Changing a nanobody against an Mrr domain-containing protein

The target was a type IV restriction endonuclease Mrr domain-containing protein from Bacteroidota, or possibly one domain of it: MPGFTESSITLNFPDTNYFRFADCAGYRKFSGNNFKEMDACWHNAGDNIYWLIELKDYTADLTAGNSIESRVWNILKKAVDSISMFLSVKHQYAYGQTELQPCMPVAPDAATNFSVFTVVHCPEANKADIQLLHNSFRSKFLPYAKLFGITSYGVLEHTQAMRFVPHNIVQ

The starting binder was a nanobody (VHH): QVQLQESGGGLVQPGGSLRLSCAASGDVFNIFSVGWYRQSPGKQRELVATIFFDGYTKHVYSVKGRFTISRENAKNAWYLQMNSLKPEDTGVYYCHAQGFSNRESWGQGTQVTVSS

Predicted starting complex, target first:
Amino acid sequence: MPGFTESSITLNFPDTNYFRFADCAGYRKFSGNNFKEMDACWHNAGDNIYWLIELKDYTADLTAGNSIESRVWNILKKAVDSISMFLSVKHQYAYGQTELQPCMPVAPDAATNFSVFTVVHCPEANKADIQLLHNSFRSKFLPYAKLFGITSYGVLEHTQAMRFVPHNIVQ
Amino acid sequence: QVQLQESGGGLVQPGGSLRLSCAASGDVFNIFSVGWYRQSPGKQRELVATIFFDGYTKHVYSVKGRFTISRENAKNAWYLQMNSLKPEDTGVYYCHAQGFSNRESWGQGTQVTVSS
Repeated sequence: MPGFTESSITLNFPDTNYFRFADCAGYRKFSGNNFKEMDACWHNAGDNIYWLIELKDYTADLTAGNSIESRVWNILKKAVDSISMFLSVKHQYAYGQTELQPCMPVAPDAATNFSVFTVVHCPEANKADIQLLHNSFRSKFLPYAKLFGITSYGVLEHTQAMRFVPHNIVQ
Repeated sequence: QVQLQESGGGLVQPGGSLRLSCAASGDVFNIFSVGWYRQSPGKQRELVATIFFDGYTKHVYSVKGRFTISRENAKNAWYLQMNSLKPEDTGVYYCHAQGFSNRESWGQGTQVTVSS
């Protein structure tokens, strides 16, 4: 099945139930307004969960405090903005229905939920720092996770994502 | 660092049940996955089941429907419920944890013997 490579990470989808907001005109109208998006959205028909996946290549040192915080705020923004666009469709608001839903191979319904992950490619020396990113992201995303009933979210190193993400999507 | 201790093994007849426990101490909040592995006599250690940090589970085909991995967060404990046991399930069962830093820990193992 088709997929793509970004940030030294390849996604290979088992079906066509994926899309990128970057390919969506409705999203691109917002991108000039500091509005962000996750790299890929894949709908798992088996459990009605959209997987929102961000891909990062962190070859630079992750241990600097401001660098960790800046990176976490960036991925948090992408996650929340992407969820917001899904909610616009899910609740049938006019912009969501007209400008965003046509980009989605499967429209979210009332029961649709999310898995939210950033997958990080990094040198072996930096793999310990993924735990710091994960813990900070989980802490900052926790209020949104509670509000939206999201139980599956975090930051994973590339090989951990290969084990965790279903259908060998992460390669 | 995470320390793991298994318990609950023993001798059981075919068709019987056992529940293995894995208690964790140390850096338990940074565990990415816990798995149960088994090693039969003369064979290599093999994965049986995995539970991830978010509760998602995977089981190998040979135990699917008979074994269930689970977690009790309040006790920092993981369990393997083994039902409909067969002689081929005999072996040493090990608890394994991987952290988000990719650091791994193994327990010392608990013996399960299924025979008449």

The site consisted mainly of two helical stretches of the target, Lys127 to Arg138 and Thr159 to Phe164, together with strand residues such as Phe117, Leu156 and Glu157 and the loop residue Ser152. The binder approached it with CDR1, CDR2 and CDR3. Residues are numbered sequentially along each chain, not by an antibody scheme. All structures and binding effects here were computed from models, and none was measured. Each variant was made from the running best, initially the starting nanobody, and compared with it.

1. G99D was predicted to bind worse. The binder's Gly99, in CDR3, had hydrogen-bonded through its backbone to the target's Gln160, whereas the aspartate variant could not be placed reliably. Glycine allows backbone shapes that other residues resist, so the loop may have needed that freedom.

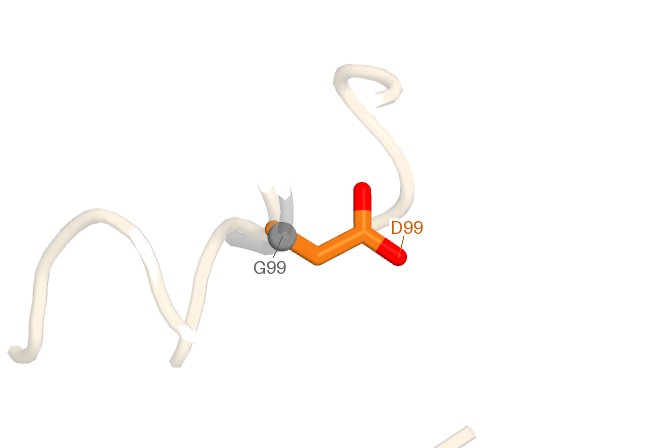
G99D laid onto the earlier pose, with no target residue near enough to draw; in the close-ups, old side chains are gray, new ones orange and target residues blue. Only one of the repeated predictions is pictured each time, with dashes for its possible hydrogen bonds; the text counts only contacts that most of the models share.

2. D54N+Q98W made the modelled interaction stronger and became the running best. In CDR2, Asn54 kept the aspartate's hydrogen bond to the target's Ser152 and its contact with Phe164. In CDR3, Trp98 traded a hydrogen bond to the target's Arg163 for packing against Thr159, Gln160 and Arg163. Elsewhere, the binder gained packing at Ala128 and Glu157, but lost the hydrogen bonds from its Ser33 and Phe100 backbone, and the contact between its Phe53 and the target's Arg138. The broad indole may have covered the helix better, though neither change was tested alone.

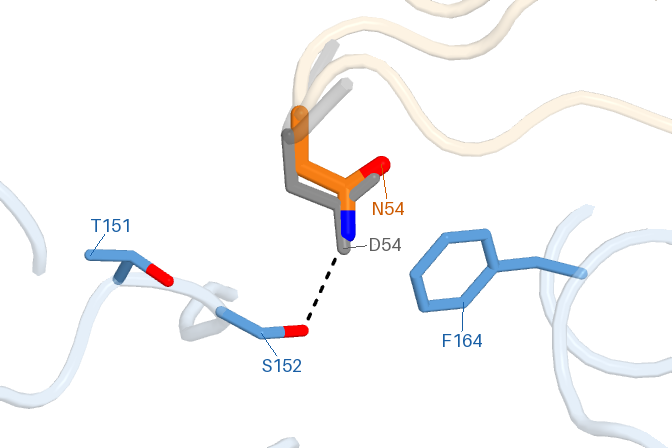
D54N beside the target's Thr151, Ser152 and Phe164.

3. Y56Q+W98Y was predicted to be strongly deleterious. The binder's Tyr56, in CDR2, had only grazed the target's Phe164, while Trp98 had lain along Thr159, Gln160 and Arg163. The variant had no dependable pose. A smaller ring at 98 may have covered too little of the helix, but the change at 56 could also have been responsible.

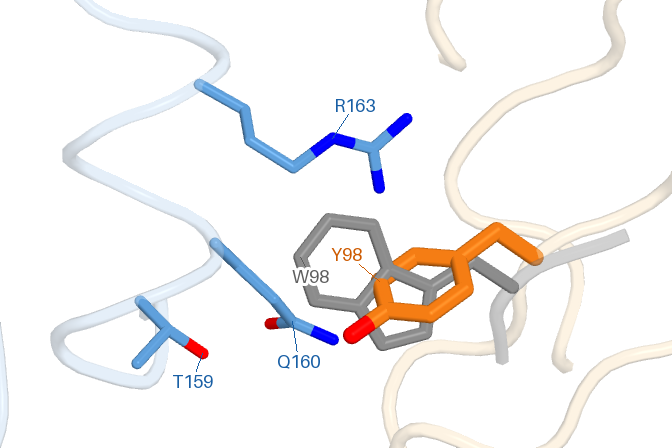
W98Y with the target's Thr159, Gln160 and Arg163.

4. With F32L, the modelled interface deteriorated sharply. The binder's Phe32, in CDR1, had nestled against the target's Leu156, Gln160 and Phe164, and with leucine the docking became uncertain. Leucine is hydrophobic too, so the loss suggested that this patch needed the size or flat face of the ring.

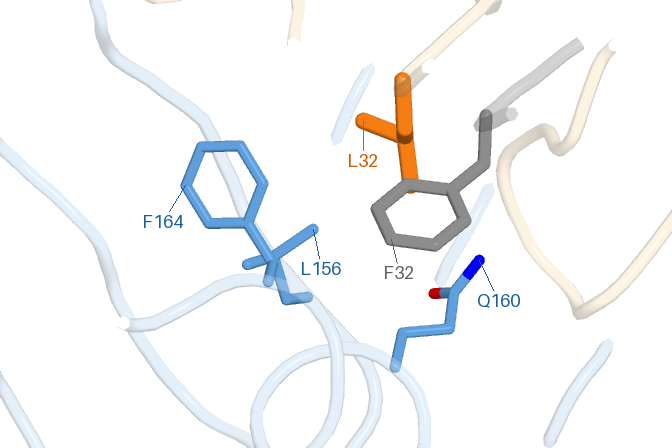
F32L with the target's Leu156, Gln160 and Phe164.

5. F32W was predicted to bind far worse. Tryptophan kept an aromatic face, yet no trustworthy arrangement replaced the phenylalanine's contacts with the target's Leu156, Gln160 and Phe164. With a smaller and a larger residue both faring badly, the space appeared closely matched to phenylalanine.

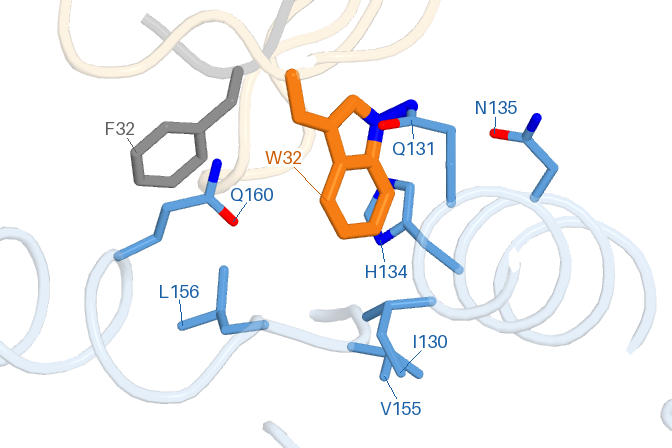
F32W among target residues including Gln131, His134, Leu156 and Gln160.

6. The predicted effect of F32Y+Y56M was strongly negative, and the binder's position was left unresolved. Tyrosine added a hydroxyl to the ring facing the target's Leu156, Gln160 and Phe164, while methionine replaced the ring that had brushed Phe164. A tight fit at 32 would explain this, although the two changes could not be separated.

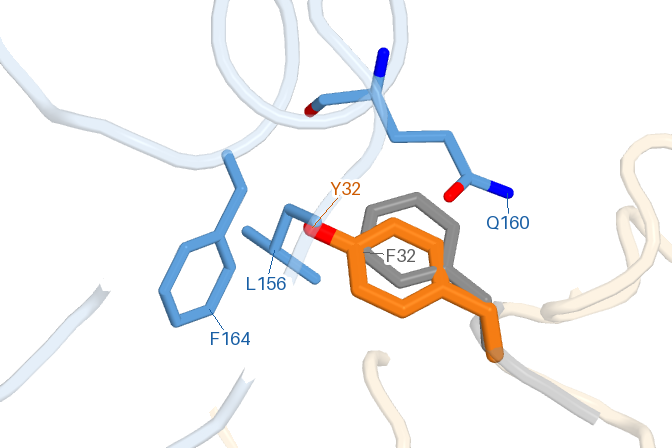
F32Y laid onto the earlier pose, near the target's Leu156, Gln160 and Phe164.

7. W98R+S101G made the modelled interaction much weaker. In CDR3, Trp98 had covered the target's Thr159, Gln160 and Arg163, and Ser101 had rested against Ala128 and Gln131. No convincing complex emerged for the variant. Arginine may have been repelled by Arg163, and glycine may have loosened the loop.

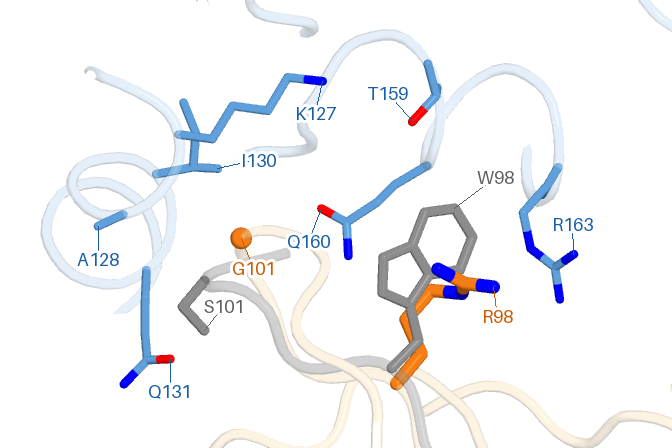
W98R+S101G with target residues including Ala128, Gln131, Gln160 and Arg163.

8. N30A was predicted to be deleterious. The binder's Asn30, in CDR1, had leaned on the target's Gln131 and hydrogen-bonded to Asn135. Alanine only skimmed Gln131, and its methyl group could not form that bond. This single change suggested that a polar side chain with some reach was useful here.

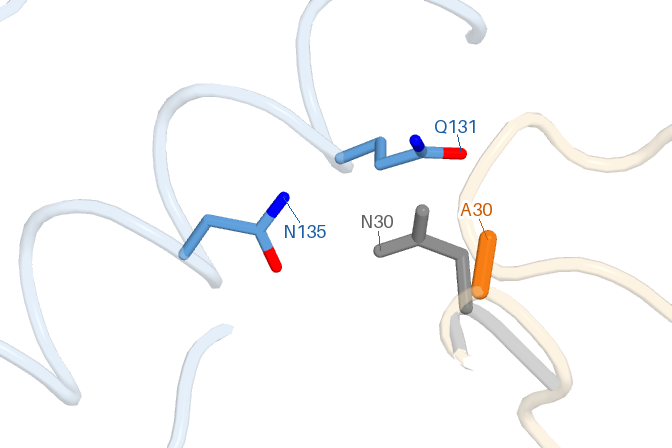
N30A beside the target's Gln131 and Asn135.

9. The modelled interface deteriorated greatly with F100Y+N102F. In CDR3, Phe100 had sat against the target's Gln131, His134 and Leu156, while Asn102 had contacted Lys127 and hydrogen-bonded to Glu157. The variant's placement was unreliable. Either a hydroxyl near the hydrophobic Leu156 or a nonpolar ring between charged residues could have been costly.

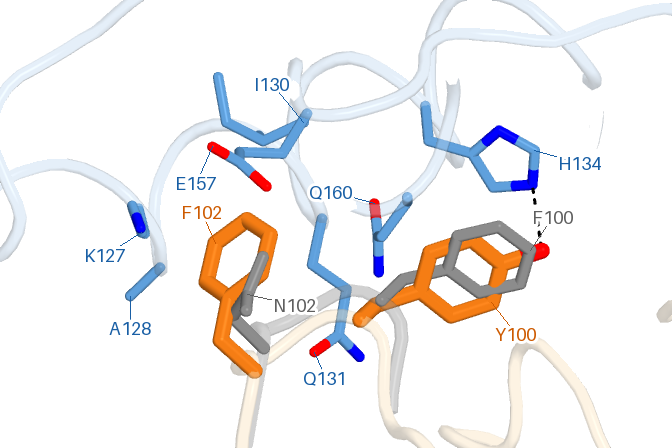
F100Y+N102F with target residues including Lys127, Gln131, His134 and Glu157.

10. F52D+Y56N was predicted to bind much worse. In CDR2, Phe52 had lain against the target's Arg163 and Phe164, with Tyr56 at the edge of Phe164. Although aspartate could in principle pair with arginine, no credible pose appeared. Replacing both rings with small polar groups probably removed the cover over Phe164.

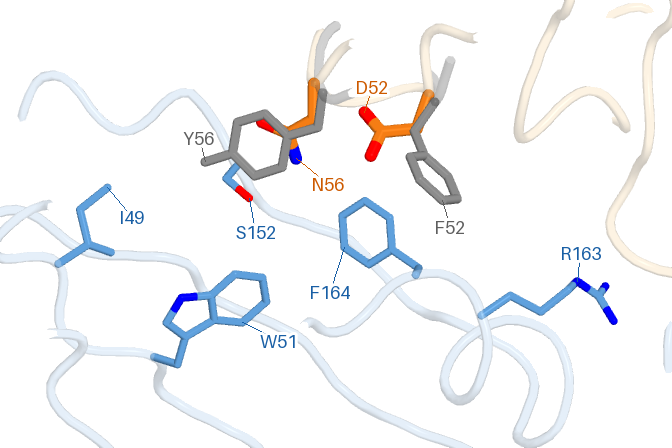
F52D+Y56N with target residues including Ser152, Arg163 and Phe164.

11. N30G+F52Y had a large negative predicted effect. The binder shifted, and Gly30 merely brushed the target's Arg138, without the asparagine's contacts to Gln131 and Asn135. Tyr52 kept Phe164 but met Pro166 in place of Arg163. CDR3 also lost Ser101's contact with Gln131 and Asn102's hydrogen bond to Glu157. The loss at 30 echoed variant 8, but the tyrosine's share was unknown.

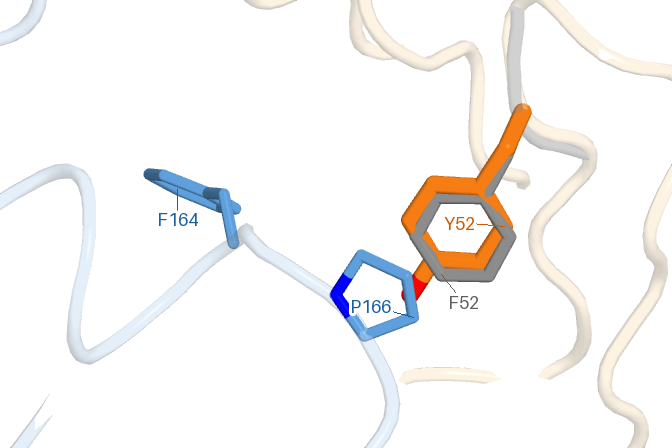
F52Y with the target's Phe164 and Pro166, the old binder laid onto the new pose.

12. For F100R+N102L, the modelled interaction got far weaker, with no well-defined docking. A flexible cation replaced the ring against the target's Gln131, His134 and Leu156, and leucine replaced the amide that had bonded to Glu157. As in variant 9, changing Phe100 and making 102 nonpolar were confounded.

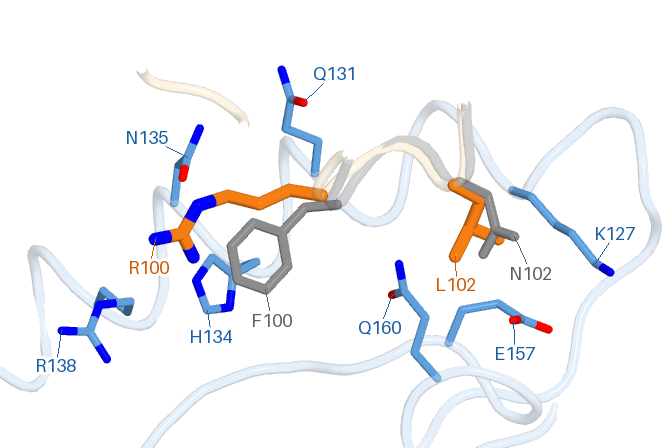
F100R+N102L laid onto the earlier pose, near target residues including Lys127, His134, Arg138 and Glu157.

13. F53Y was predicted to be highly deleterious. The binder's Phe53, in CDR2, had fitted among the target's Phe117, His134 and Phe164, but tyrosine held no consistent contact. Asn30 also lost its bond to the target's Asn135, Trp98 its contact with Thr159, and Ser101 its contact with Ala128. Only a hydroxyl had been added, suggesting that this aromatic pocket had no room or partner for it.

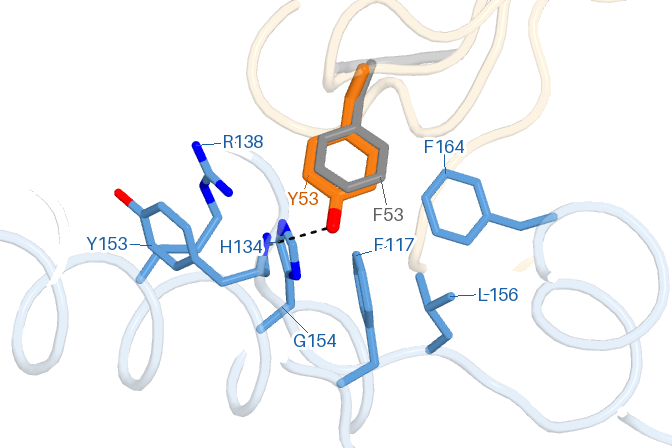
F53Y among target residues including Phe117, His134, Arg138 and Phe164.

14. With S101N, the modelled interface improved, and this variant became the running best. The binder's Asn101 kept the serine's contacts with the target's Ala128 and Gln131 and added a backbone hydrogen bond to Gln131. The binder's Phe53 also regained contact with Arg138. Because the new bond involved the backbone, asparagine may have helped by seating CDR3 more favorably on the helix.

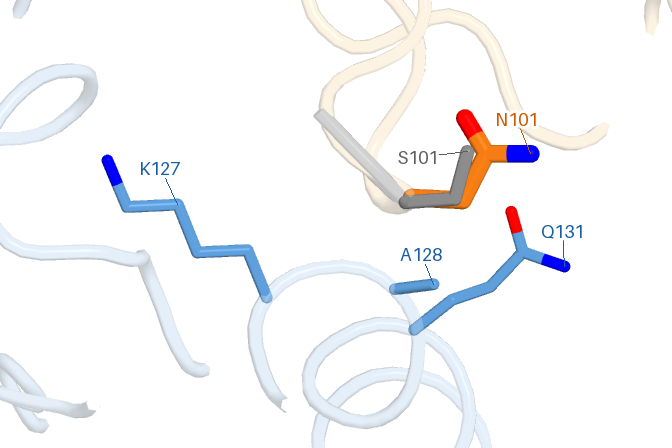
S101N beside the target's Lys127, Ala128 and Gln131.

15. T50S+N102S was predicted to be neutral and was not carried forward. In CDR2, Thr50 had hydrogen-bonded to the target's Arg163, which Ser50 only grazed. Ser102 gave up the bond to Glu157 and lay loosely near Lys127, Glu157 and Gln160. The contacts did not explain the unchanged outcome, though these bonds may simply have contributed little.

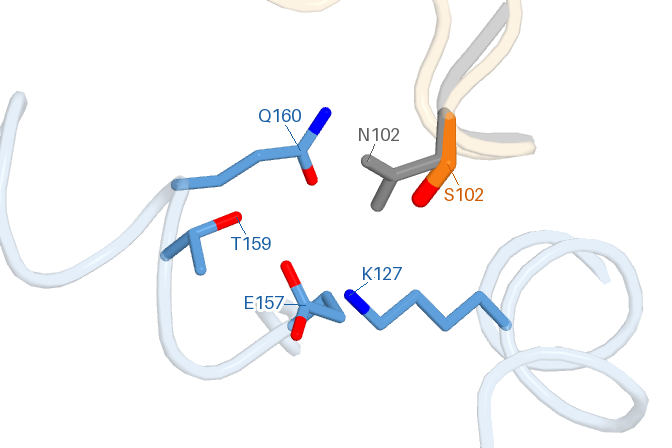
N102S with the target's Lys127, Glu157, Thr159 and Gln160.

16. F53K+F100I was predicted to bind far worse, and its pose was uncertain. The binder's Phe53 had contacted the target's Phe117, His134, Arg138 and Phe164, and Phe100 had contacted Gln131, His134 and Leu156. Lysine probably suited neither the aromatic pocket nor the nearby Arg138, while isoleucine lacked a flat ring. Either change could have accounted for the loss.

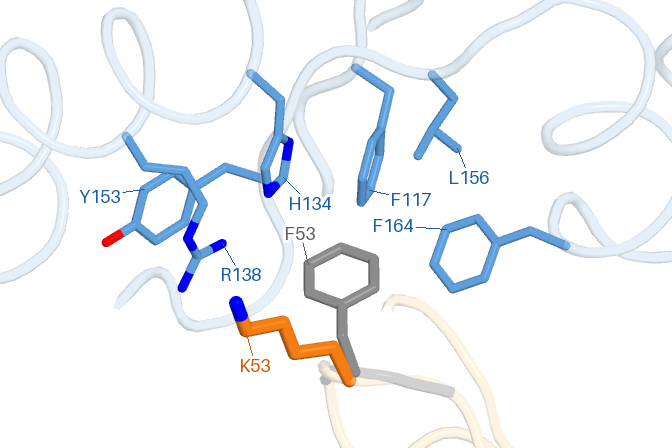
F53K laid onto the earlier pose, among target residues including Phe117, His134, Arg138 and Phe164.

The best design overall was variant 14, carrying D54N+Q98W+S101N. It was predicted to bind far better than the starting nanobody, with moderate confidence in the modelled interface.

Its sequence was: QVQLQESGGGLVQPGGSLRLSCAASGDVFNIFSVGWYRQSPGKQRELVATIFFNGYTKHVYSVKGRFTISRENAKNAWYLQMNSLKPEDTGVYYCHAWGFNNRESWGQGTQVTVSS

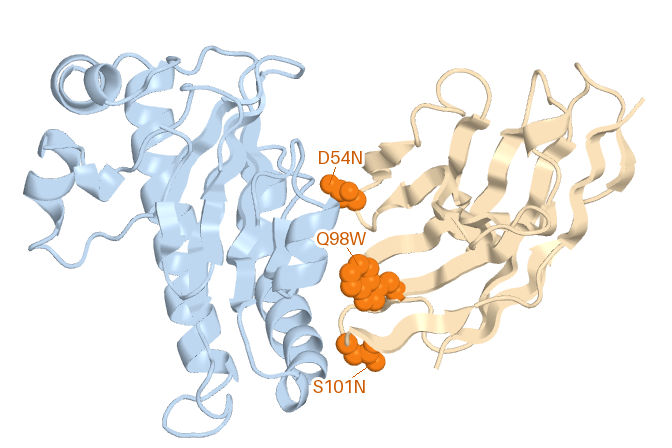
The whole final complex, with the target pale blue, the binder pale orange and the side chains that differ from the start as orange spheres.

The predictions favored a binder that placed closely fitting aromatic rings on the surface formed by the target's Phe117, His134, Leu156 and Phe164. The clearest preferences were for phenylalanine at binder positions 32 and 53, where even conservative single changes were very costly. Phenylalanines at 52 and 100 and tyrosine at 56 also seemed worth keeping, although they were only changed in pairs. Tryptophan at 98, lying along the target's Thr159, Gln160 and Arg163, was favored together with asparagine at 54 beside Ser152.

Around that core, the predictions favored neutral polar residues: the binder's Asn30 facing the target's Asn135, and Asn101 against Ala128 and Gln131. Glycine was preferred to aspartate at 99, while serines at 50 and 102 were tolerated together. The changes to avoid were resizing the ring at 32, adding a hydroxyl at 53 and trimming the side chain at 30. On the weaker evidence of paired changes, the predictions also disfavored charged replacements for the interface rings and bulky nonpolar residues at 102.